The target was a DUF4160 domain-containing protein from Cyanophyceae.

Target sequence, possibly one domain of the full protein: MPLVLKDQKRNLYVYIYPNDHEPSHVHVFVGRKKSWDQGNIKISLGDNENAPEIIIVDPNIETKLIKEALLLIANNQDLLLEKWRSIHDKKEMDDGGSDG

Starting nanobody, numbered sequentially along the chain rather than by an antibody scheme: QVQLVESGGGLVQPGGSLRLSCAASGFSLRAYYASWVRQAPGEGFEWVSSILSAGFTIDGDSAKGRFTTSRDDAKNTLYLQMSNLQPEDTGVYYCATLVVRGGEFEIASWGQGTQVTVSS

Modelled complex:
């Protein structure tokens, strides 16, 4: 259930993993994640003073897709930071806040 | 007052090297996608490269393998190291800052440019 944002037109899917550590970041996949070794782009979310930052780009990802992923994350920075905090500030309980 | 000032251009022979600098003032260069853009005589603008806050670089096709973009945060200065220059690299090189607005990269500011001429 780590999918937090998708851009179907560009076939980009954004994941936040519960066990990942700071700095706040996402994994952007070309196509839905189907395997552990599927190529992706790891992007730091930044904050109010810092734009998103590329941390790692797996091999064979085109420059065009890297730029599109960066645009997607930058355009949704506030939303993704809120989702990161929701996932990682947890003691959140399924008792009242289950993902439907 | 936001200002970007490019320098380091000049005349070189084919195969030569130049290092361009862009001193930024009035803002932190690191807060933007700092970029190099160029314009050849009689042509439109061509994106050369960008460097992200933590130093990851994204290079345009013309820059790959020949140009290296870097930034010195203490001096608030962007650099372009150019090597193996060819006549088609002739043009005015601009330092620019990019932001994301409305789902697109936009130029927030840019400088006056520095002339690079590669002539045999």

Every structure and outcome below was predicted by a structural model, and none was verified by measurement.

The first mutant carried F105E in the nanobody's CDR3. The starting design, which served as the running best, could not be placed reliably on the target, so F105 had no known partners. In the F105E mutant, the predicted interaction with the target was weakened, and the replacement was dropped. Its placement was also uncertain. Trading an aromatic ring for a charged carboxylate may have removed a useful nonpolar surface.

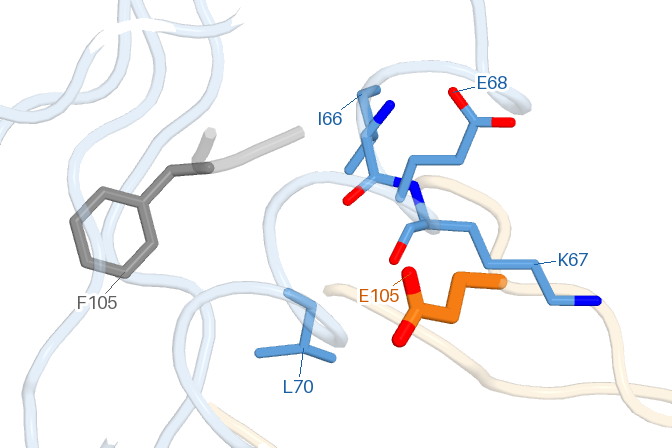
F105E near target I66, K67, E68 and L70, with the old binder laid onto the new pose, the old side chain gray, the new one orange and target residues blue. Only one of the repeated predictions is pictured each time, with dashes for its possible hydrogen bonds; some don't hold up in repeat predictions, and the text doesn't count them.

The next mutant combined L52F, S53T and A54R, enlarging three adjacent CDR2 residues whose contacts were unknown. Its modelled bond with the target was weaker than that of the running best, and it was set aside. No dependable binding geometry emerged, and the loss could not be assigned among the added ring, branch and positive charge.

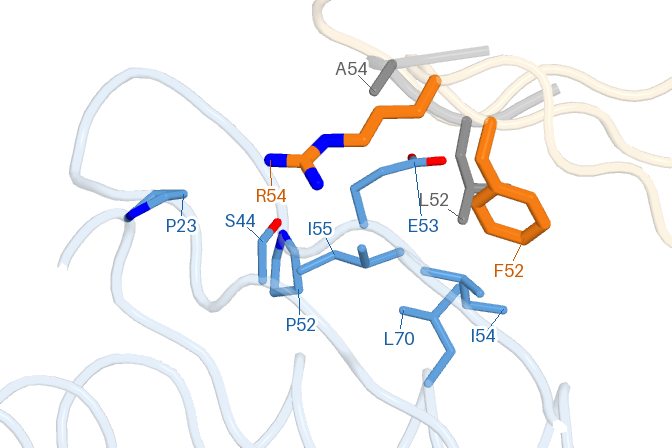
L52F and A54R near target P52, E53, I54, I55 and L70.

F56Q put a polar amide in place of a CDR2 phenylalanine with no established partners. Taken alone, the prediction suggested that this mutant may well bind less tightly than the running best, so F56 stayed. The complex remained ill defined, but a preference for a hydrophobic side chain here was a reasonable inference.

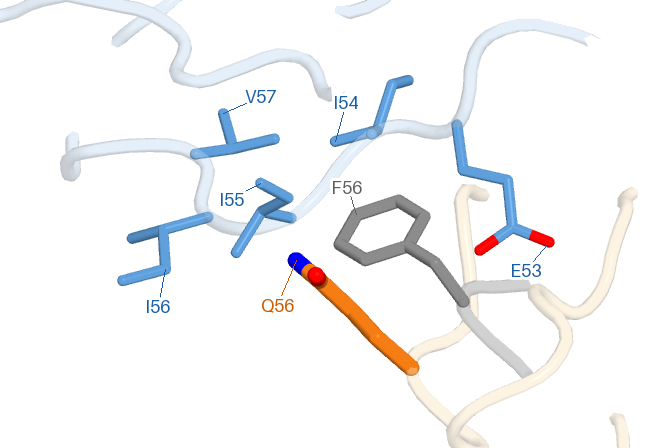
F56Q beside target residues E53 through V57.

Y33F removed a hydroxyl in CDR1, while L52G removed a whole side chain in CDR2. Neither original residue had a contact that could be trusted. What the pair did, basically, was reduce predicted binding, and neither was kept. The model still settled on no arrangement. Lost hydrogen bonding, lost packing or a floppier loop could each have contributed.

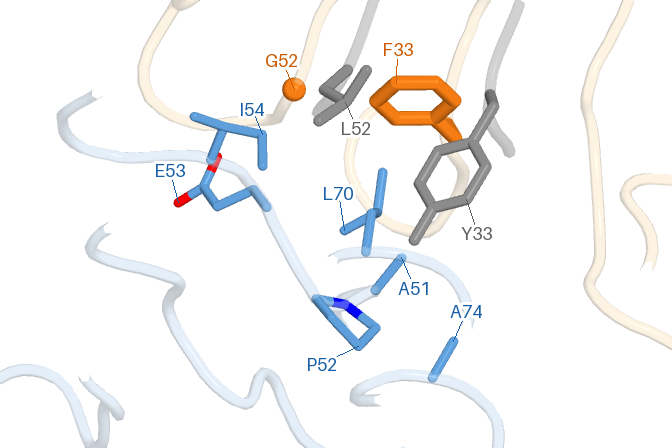
Y33F and L52G near target A51, P52, I54 and L70.

S53R and F56T in CDR2 were tried with F105L in CDR3, all at positions with unresolved contacts. Computationally, this mutant bound unfavorably compared with the running best and was discarded. Its orientation on the target was uncertain too. The loss of two aromatic rings fitted the earlier single replacements, although the bulky arginine could also have been responsible.

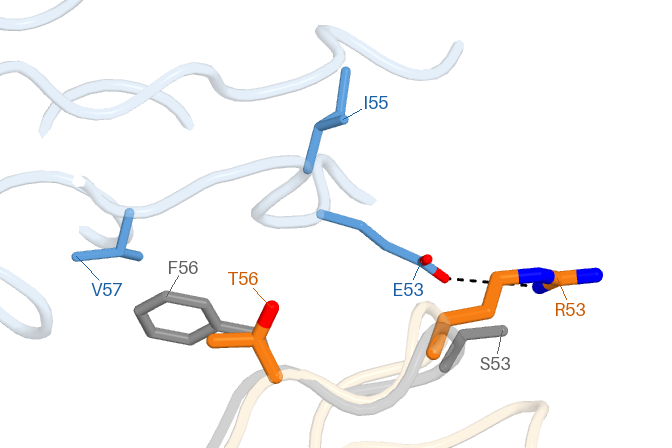
F56T and S53R near target E53, I55 and V57, with the old binder laid onto the new pose.

A31H, S53D and F105M changed one residue in each of CDR1, CDR2 and CDR3, none with an identified partner. Per the model, binding moved downward relative to the running best, which was retained. With no credible docking for the mutant, contacts offered no explanation.

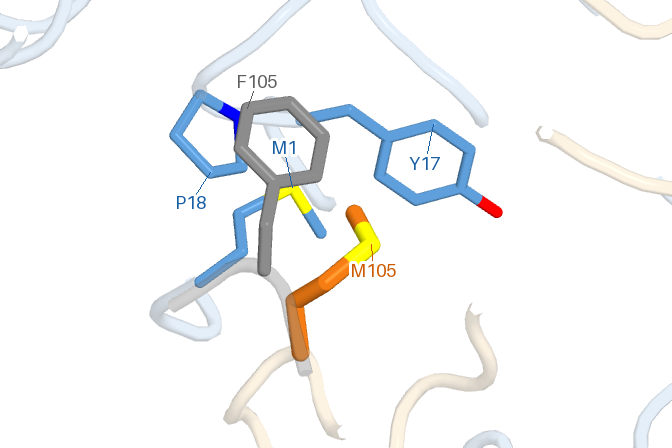
F105M near target M1, Y17 and P18, with the old binder laid onto the new pose.

L52F in CDR2 was combined with V100I and F105M in CDR3, exchanging three hydrophobic residues of unknown role for other hydrophobic ones. In this mutant, the computed interaction with the target was weakened, and all three were dropped. The binding site stayed unresolved. Nonpolar character alone was apparently not enough, so shape probably mattered at one or more of these positions.

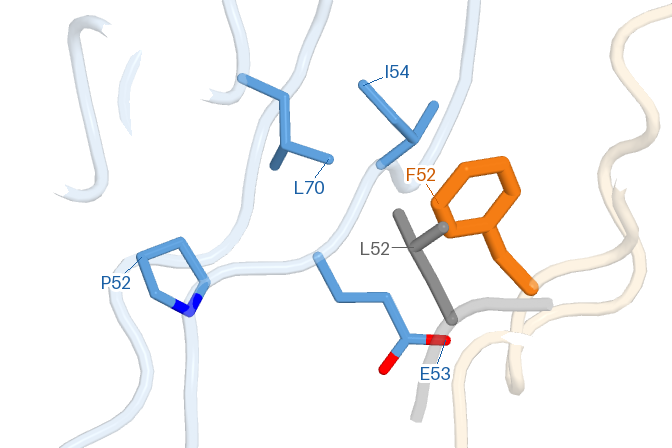
L52F near target P52, E53, I54 and L70.

R30Y exchanged a long, positive CDR1 side chain, with no assignable contacts, for a neutral aromatic one. The mutant's predicted bond with the target was weaker than in the running best, so R30 stayed. The model was again unsure where the nanobody sat, leaving open whether charge or flexibility had mattered.

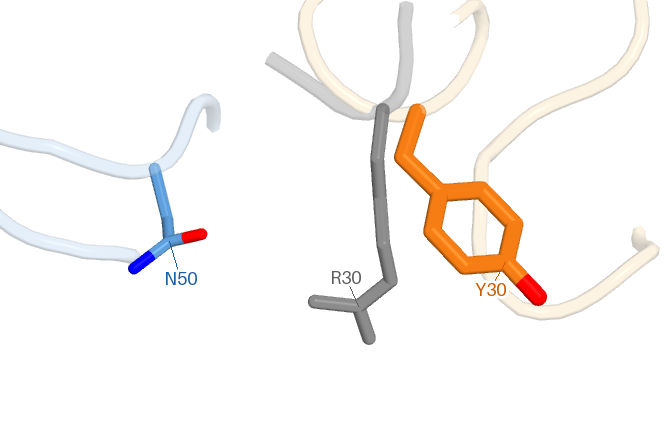
R30Y beside target N50.

A54K in CDR2 came with G102N and F105A in CDR3, where the original contacts were likewise unknown. Judged on its computed result, this mutant may well bind less tightly than the running best, and it was not kept. It had no trustworthy placement. As in every mutant so far that lacked F105, losing the ring was a possible cause, but the other two replacements could not be excluded.

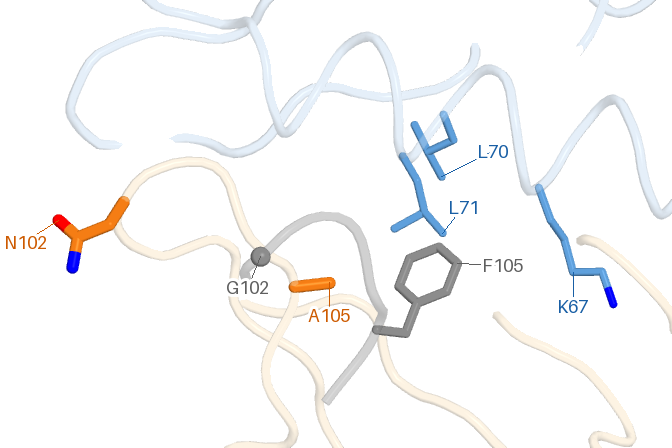
F105A and G102N near target K67, L70 and L71.

L98E introduced a negative charge near the start of CDR3, at a leucine with no known target partner. What L98E did, basically, was leave predicted binding about as it was, and the running best did not change. The complex was no better defined. The tolerance of such a different side chain suggested that this position contributed little to recognition in this design.

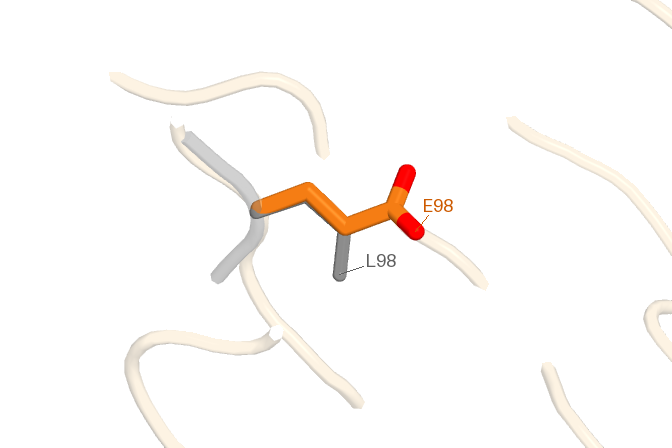
L98E, with no target residue close enough to be drawn.

A54V and I58K in CDR2 were joined by F105G in CDR3, again without reliable contacts for the old residues. Computationally, the mutant bound unfavorably compared with the running best and was set aside. Its position remained doubtful. It had given up two large hydrophobic side chains, either of which might have mattered.

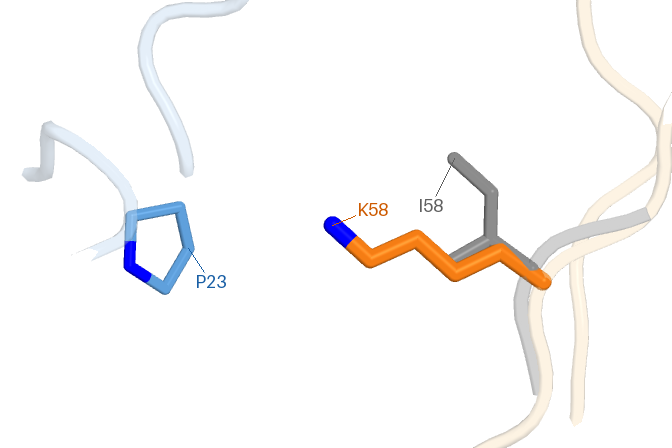
I58K near target P23, with the old binder laid onto the new pose.

F56W and D59V in CDR2, with E104I in CDR3, enlarged a ring and removed two negative charges, at positions whose partners were undetermined. Per the model, binding moved downward, and the starting design remained the running best. No convincing interface appeared, so simply adding hydrophobic surface at these sites had not helped.

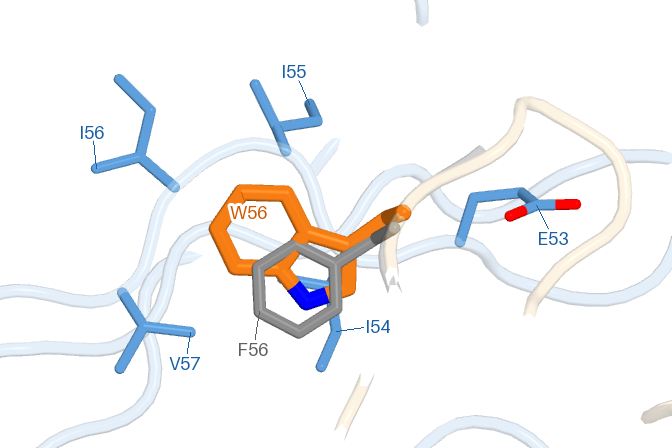
F56W beside target residues E53 through V57.

A34L in CDR1 was combined with G55V and I58L in CDR2. None of the old residues had a defined contact. In this mutant, the predicted interaction with the target was greatly strengthened, and it became the running best. The model now placed the nanobody with confidence. Its V55 packed against I54 in a target strand, and its L58 lay against K67 in a target helix, while L34 made no consistent contact.

Valine supplied a nonpolar side chain where glycine had none and may also have restrained the loop. Leucine, branching farther from the backbone than isoleucine, may have fitted better along the lysine's hydrocarbon stem. The three replacements arrived together, so none could be credited alone.

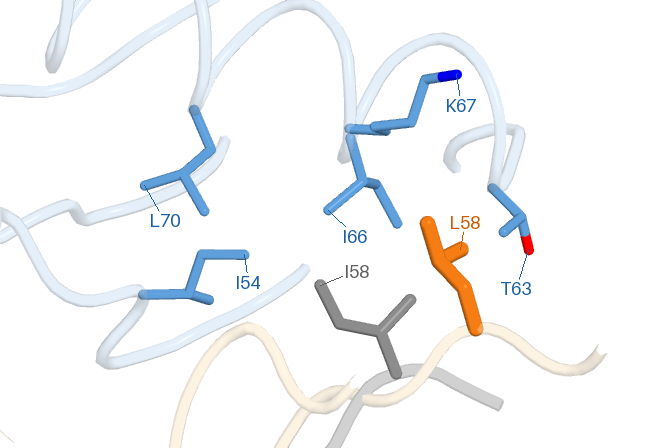
I58L among target I54, T63, I66, K67 and L70.

On that new background, I107V shortened a CDR3 residue that had no persistent contact with the target. The modelled bond with the target was stronger than in the running best, and V107 was carried forward. The valine made no steady contact either. Elsewhere, the backbone of binder G102 gained a hydrogen bond to target N75, while framework R71 lost its salt bridge to target E53. The benefit was probably indirect, perhaps from a small shift in how CDR3 sat.

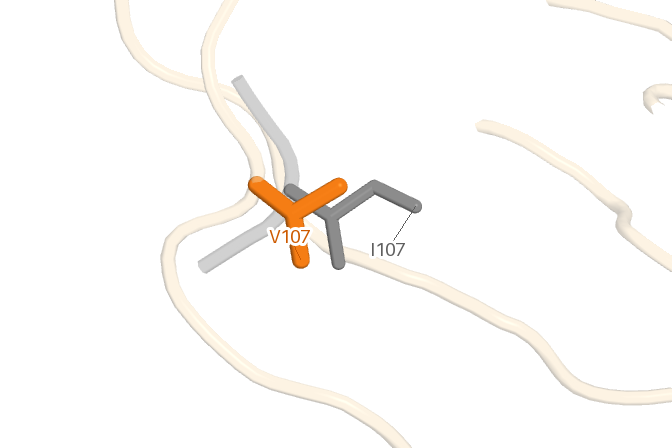
I107V, with no target residue near enough to be shown.

L34P in CDR1 was paired with G102R in CDR3. L34 had not engaged the target, whereas G102 had made the backbone hydrogen bond to target N75. On the prediction alone, this mutant may well bind more tightly than the running best, and it took over that role. P34 also made no lasting contact, and R102 only grazed N75. Binder L52 gained packing on target I54, and the salt bridge from binder R71 to target E53 returned. Binder V55 lost its contact with target I54, and binder F56 lost one with target T63.

Both replacements restrict backbone freedom, so they may have reseated the loops. Their own contacts did not explain the gain, and their effects could not be separated.

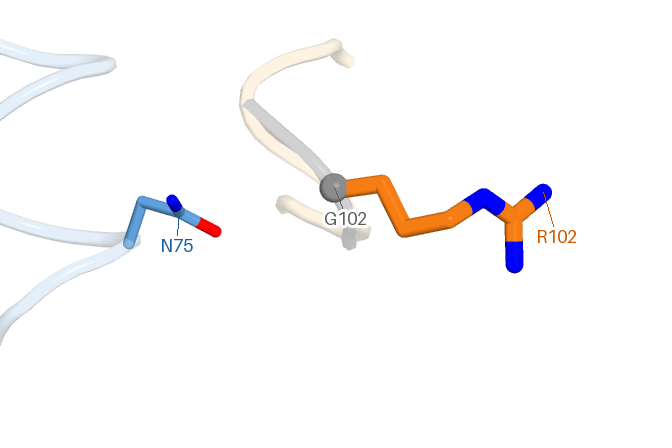
G102R beside target N75.

V55I, F56L and L58I were then tried together in CDR2. In the running best, V55 rested on target I55, F56 on target I54 and I66, and L58 on target K67. What these replacements did, basically, was reduce predicted binding, and they were dropped. The binder's new I55 packed against target I54 and I56, and L56 kept the partners of F56. I58, however, left K67 and merely brushed target T63. The backbone of binder A54 gained a hydrogen bond to target E53, but binder L52 lost its packing on target I54.

The new contacts seemingly did not compensate for the lost ones. The result fitted a preference for leucine at 58 and phenylalanine at 56, without isolating either.

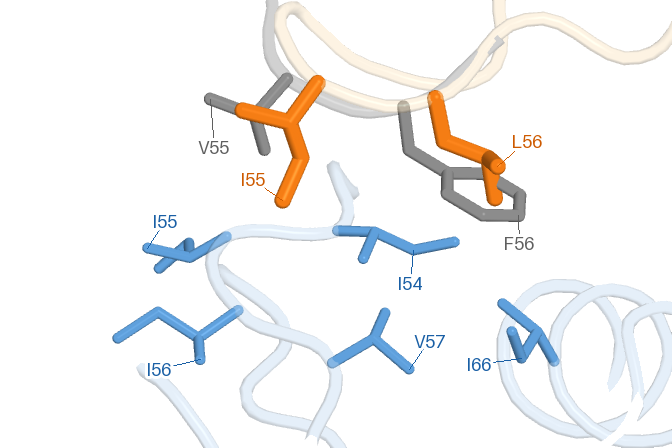
F56L and V55I near target I54, I55, I56, V57 and I66.

Y33K in CDR1 and L52D in CDR2 placed charges at two interface positions. Y33 had packed on target A51 and L70 and hydrogen-bonded to the backbone of target P52. L52 had packed on target I54 and L70 and shared a backbone-to-backbone hydrogen bond with I54. Computationally, the mutant bound very unfavorably compared with the running best and was discarded. The model could no longer place it reliably. Both old side chains had covered target L70, and burying charges against that nonpolar patch would probably be costly, although the share of each replacement was unknown.

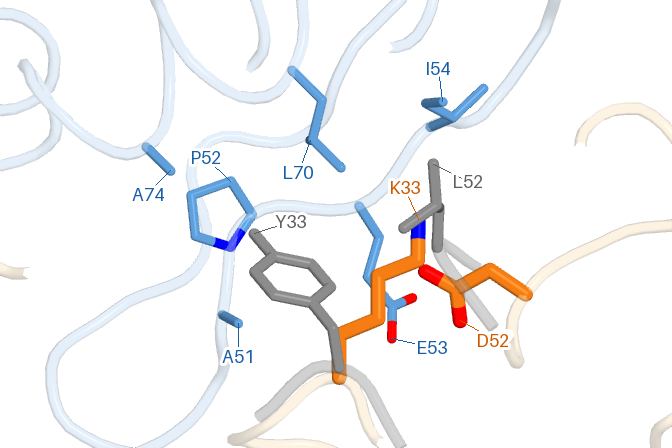
Y33K and L52D near target A51, P52, I54 and L70, with the mutant laid onto the earlier design's pose.

S53L altered a CDR2 serine that had nestled against target E53 and I54 and hydrogen-bonded to the backbone of I54. Per the model, binding moved sharply downward relative to the running best, so S53 stayed. L53 held no stable contact with the target. Leucine has no hydroxyl to offer the strand's backbone and was probably too large for the space. The earlier mutants with threonine, arginine or aspartate here were also predicted to bind less well, though each carried other replacements.

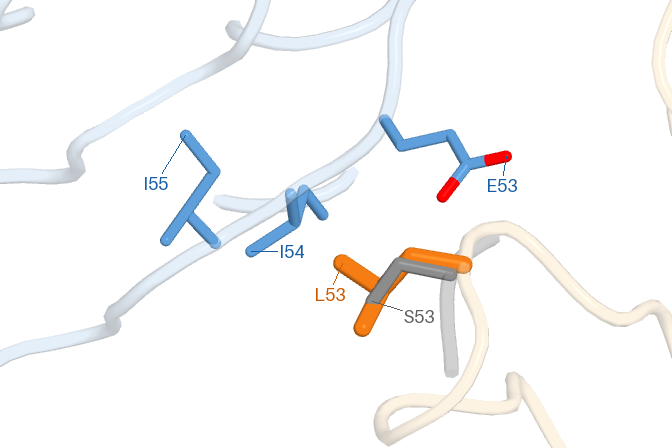
S53L beside target E53, I54 and I55.

P34L in CDR1 and R102G in CDR3 restored earlier residues, alongside V55S in CDR2. P34 had made no consistent contact, R102 had lightly touched target N75, and V55 had packed on target I55. In this mutant, the predicted interaction with the target was weakened, and it was not kept. L34 still did not engage the target, and G102 only grazed N75. S55 made no steady contact, and the salt bridge from binder R71 to target E53 disappeared. A small polar serine likely suited the target's isoleucine poorly, but undoing a previously favorable pair of replacements could also have explained the loss.

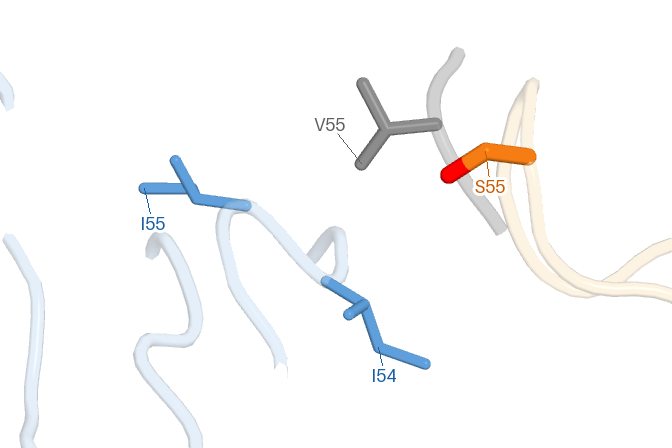
V55S near target I54 and I55.

The overall best was the design obtained with L34P and G102R. It differed from the start by A34P, G55V, I58L, G102R and I107V, had a confidently modelled interface, and was predicted to bind far better.

Final nanobody: QVQLVESGGGLVQPGGSLRLSCAASGFSLRAYYPSWVRQAPGEGFEWVSSILSAVFTLDGDSAKGRFTTSRDDAKNTLYLQMSNLQPEDTGVYYCATLVVRRGEFEVASWGQGTQVTVSS

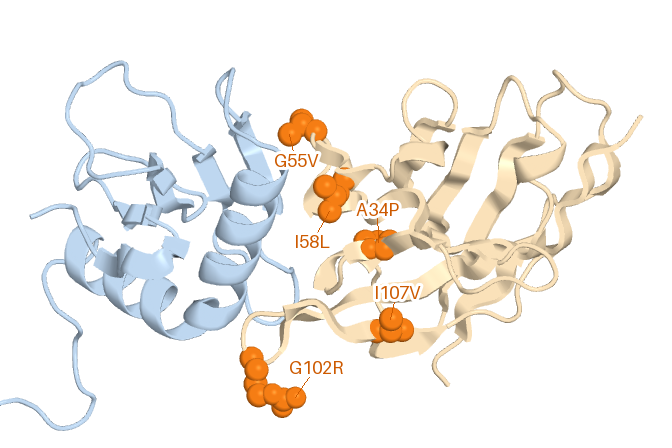
The whole final complex, with the target pale blue, the binder pale orange and the side chains that differ from the start as orange spheres.

The predictions favored a binder that followed the backbone of the target's loop and strand from A51 to I55 while covering the nonpolar face of the neighboring helix. Hydrogen bonds linked the backbones of binder R30 and target A51, the backbones of binder L52 and target I54, and the side chain of binder Y33 and the backbone of target P52. Position 53 favored a small serine able to bond to the target's I54 backbone. At the edges, binder R71 paired with target E53, and the backbone of binder G103 bonded to target N75.

The packing positions favored hydrophobic side chains of particular shapes. Binder Y33 and L52 shared target L70, V55 met target I55, F56 bridged target I54 and I66, and L58 lay on target K67. In CDR3, F105 covered target K67 and L71, and V100 met target L71, A74 and N75. Binder P34, R102 and V107 seemed to help indirectly, with only V107 tested alone.

The predictions argued most strongly against leucine at binder position 53 and against charges introduced together at 33 and 52. They also disfavored polar replacements for the rings at 56 and 105, and tyrosine at 30, although those single replacements were tested only before the interface was well defined.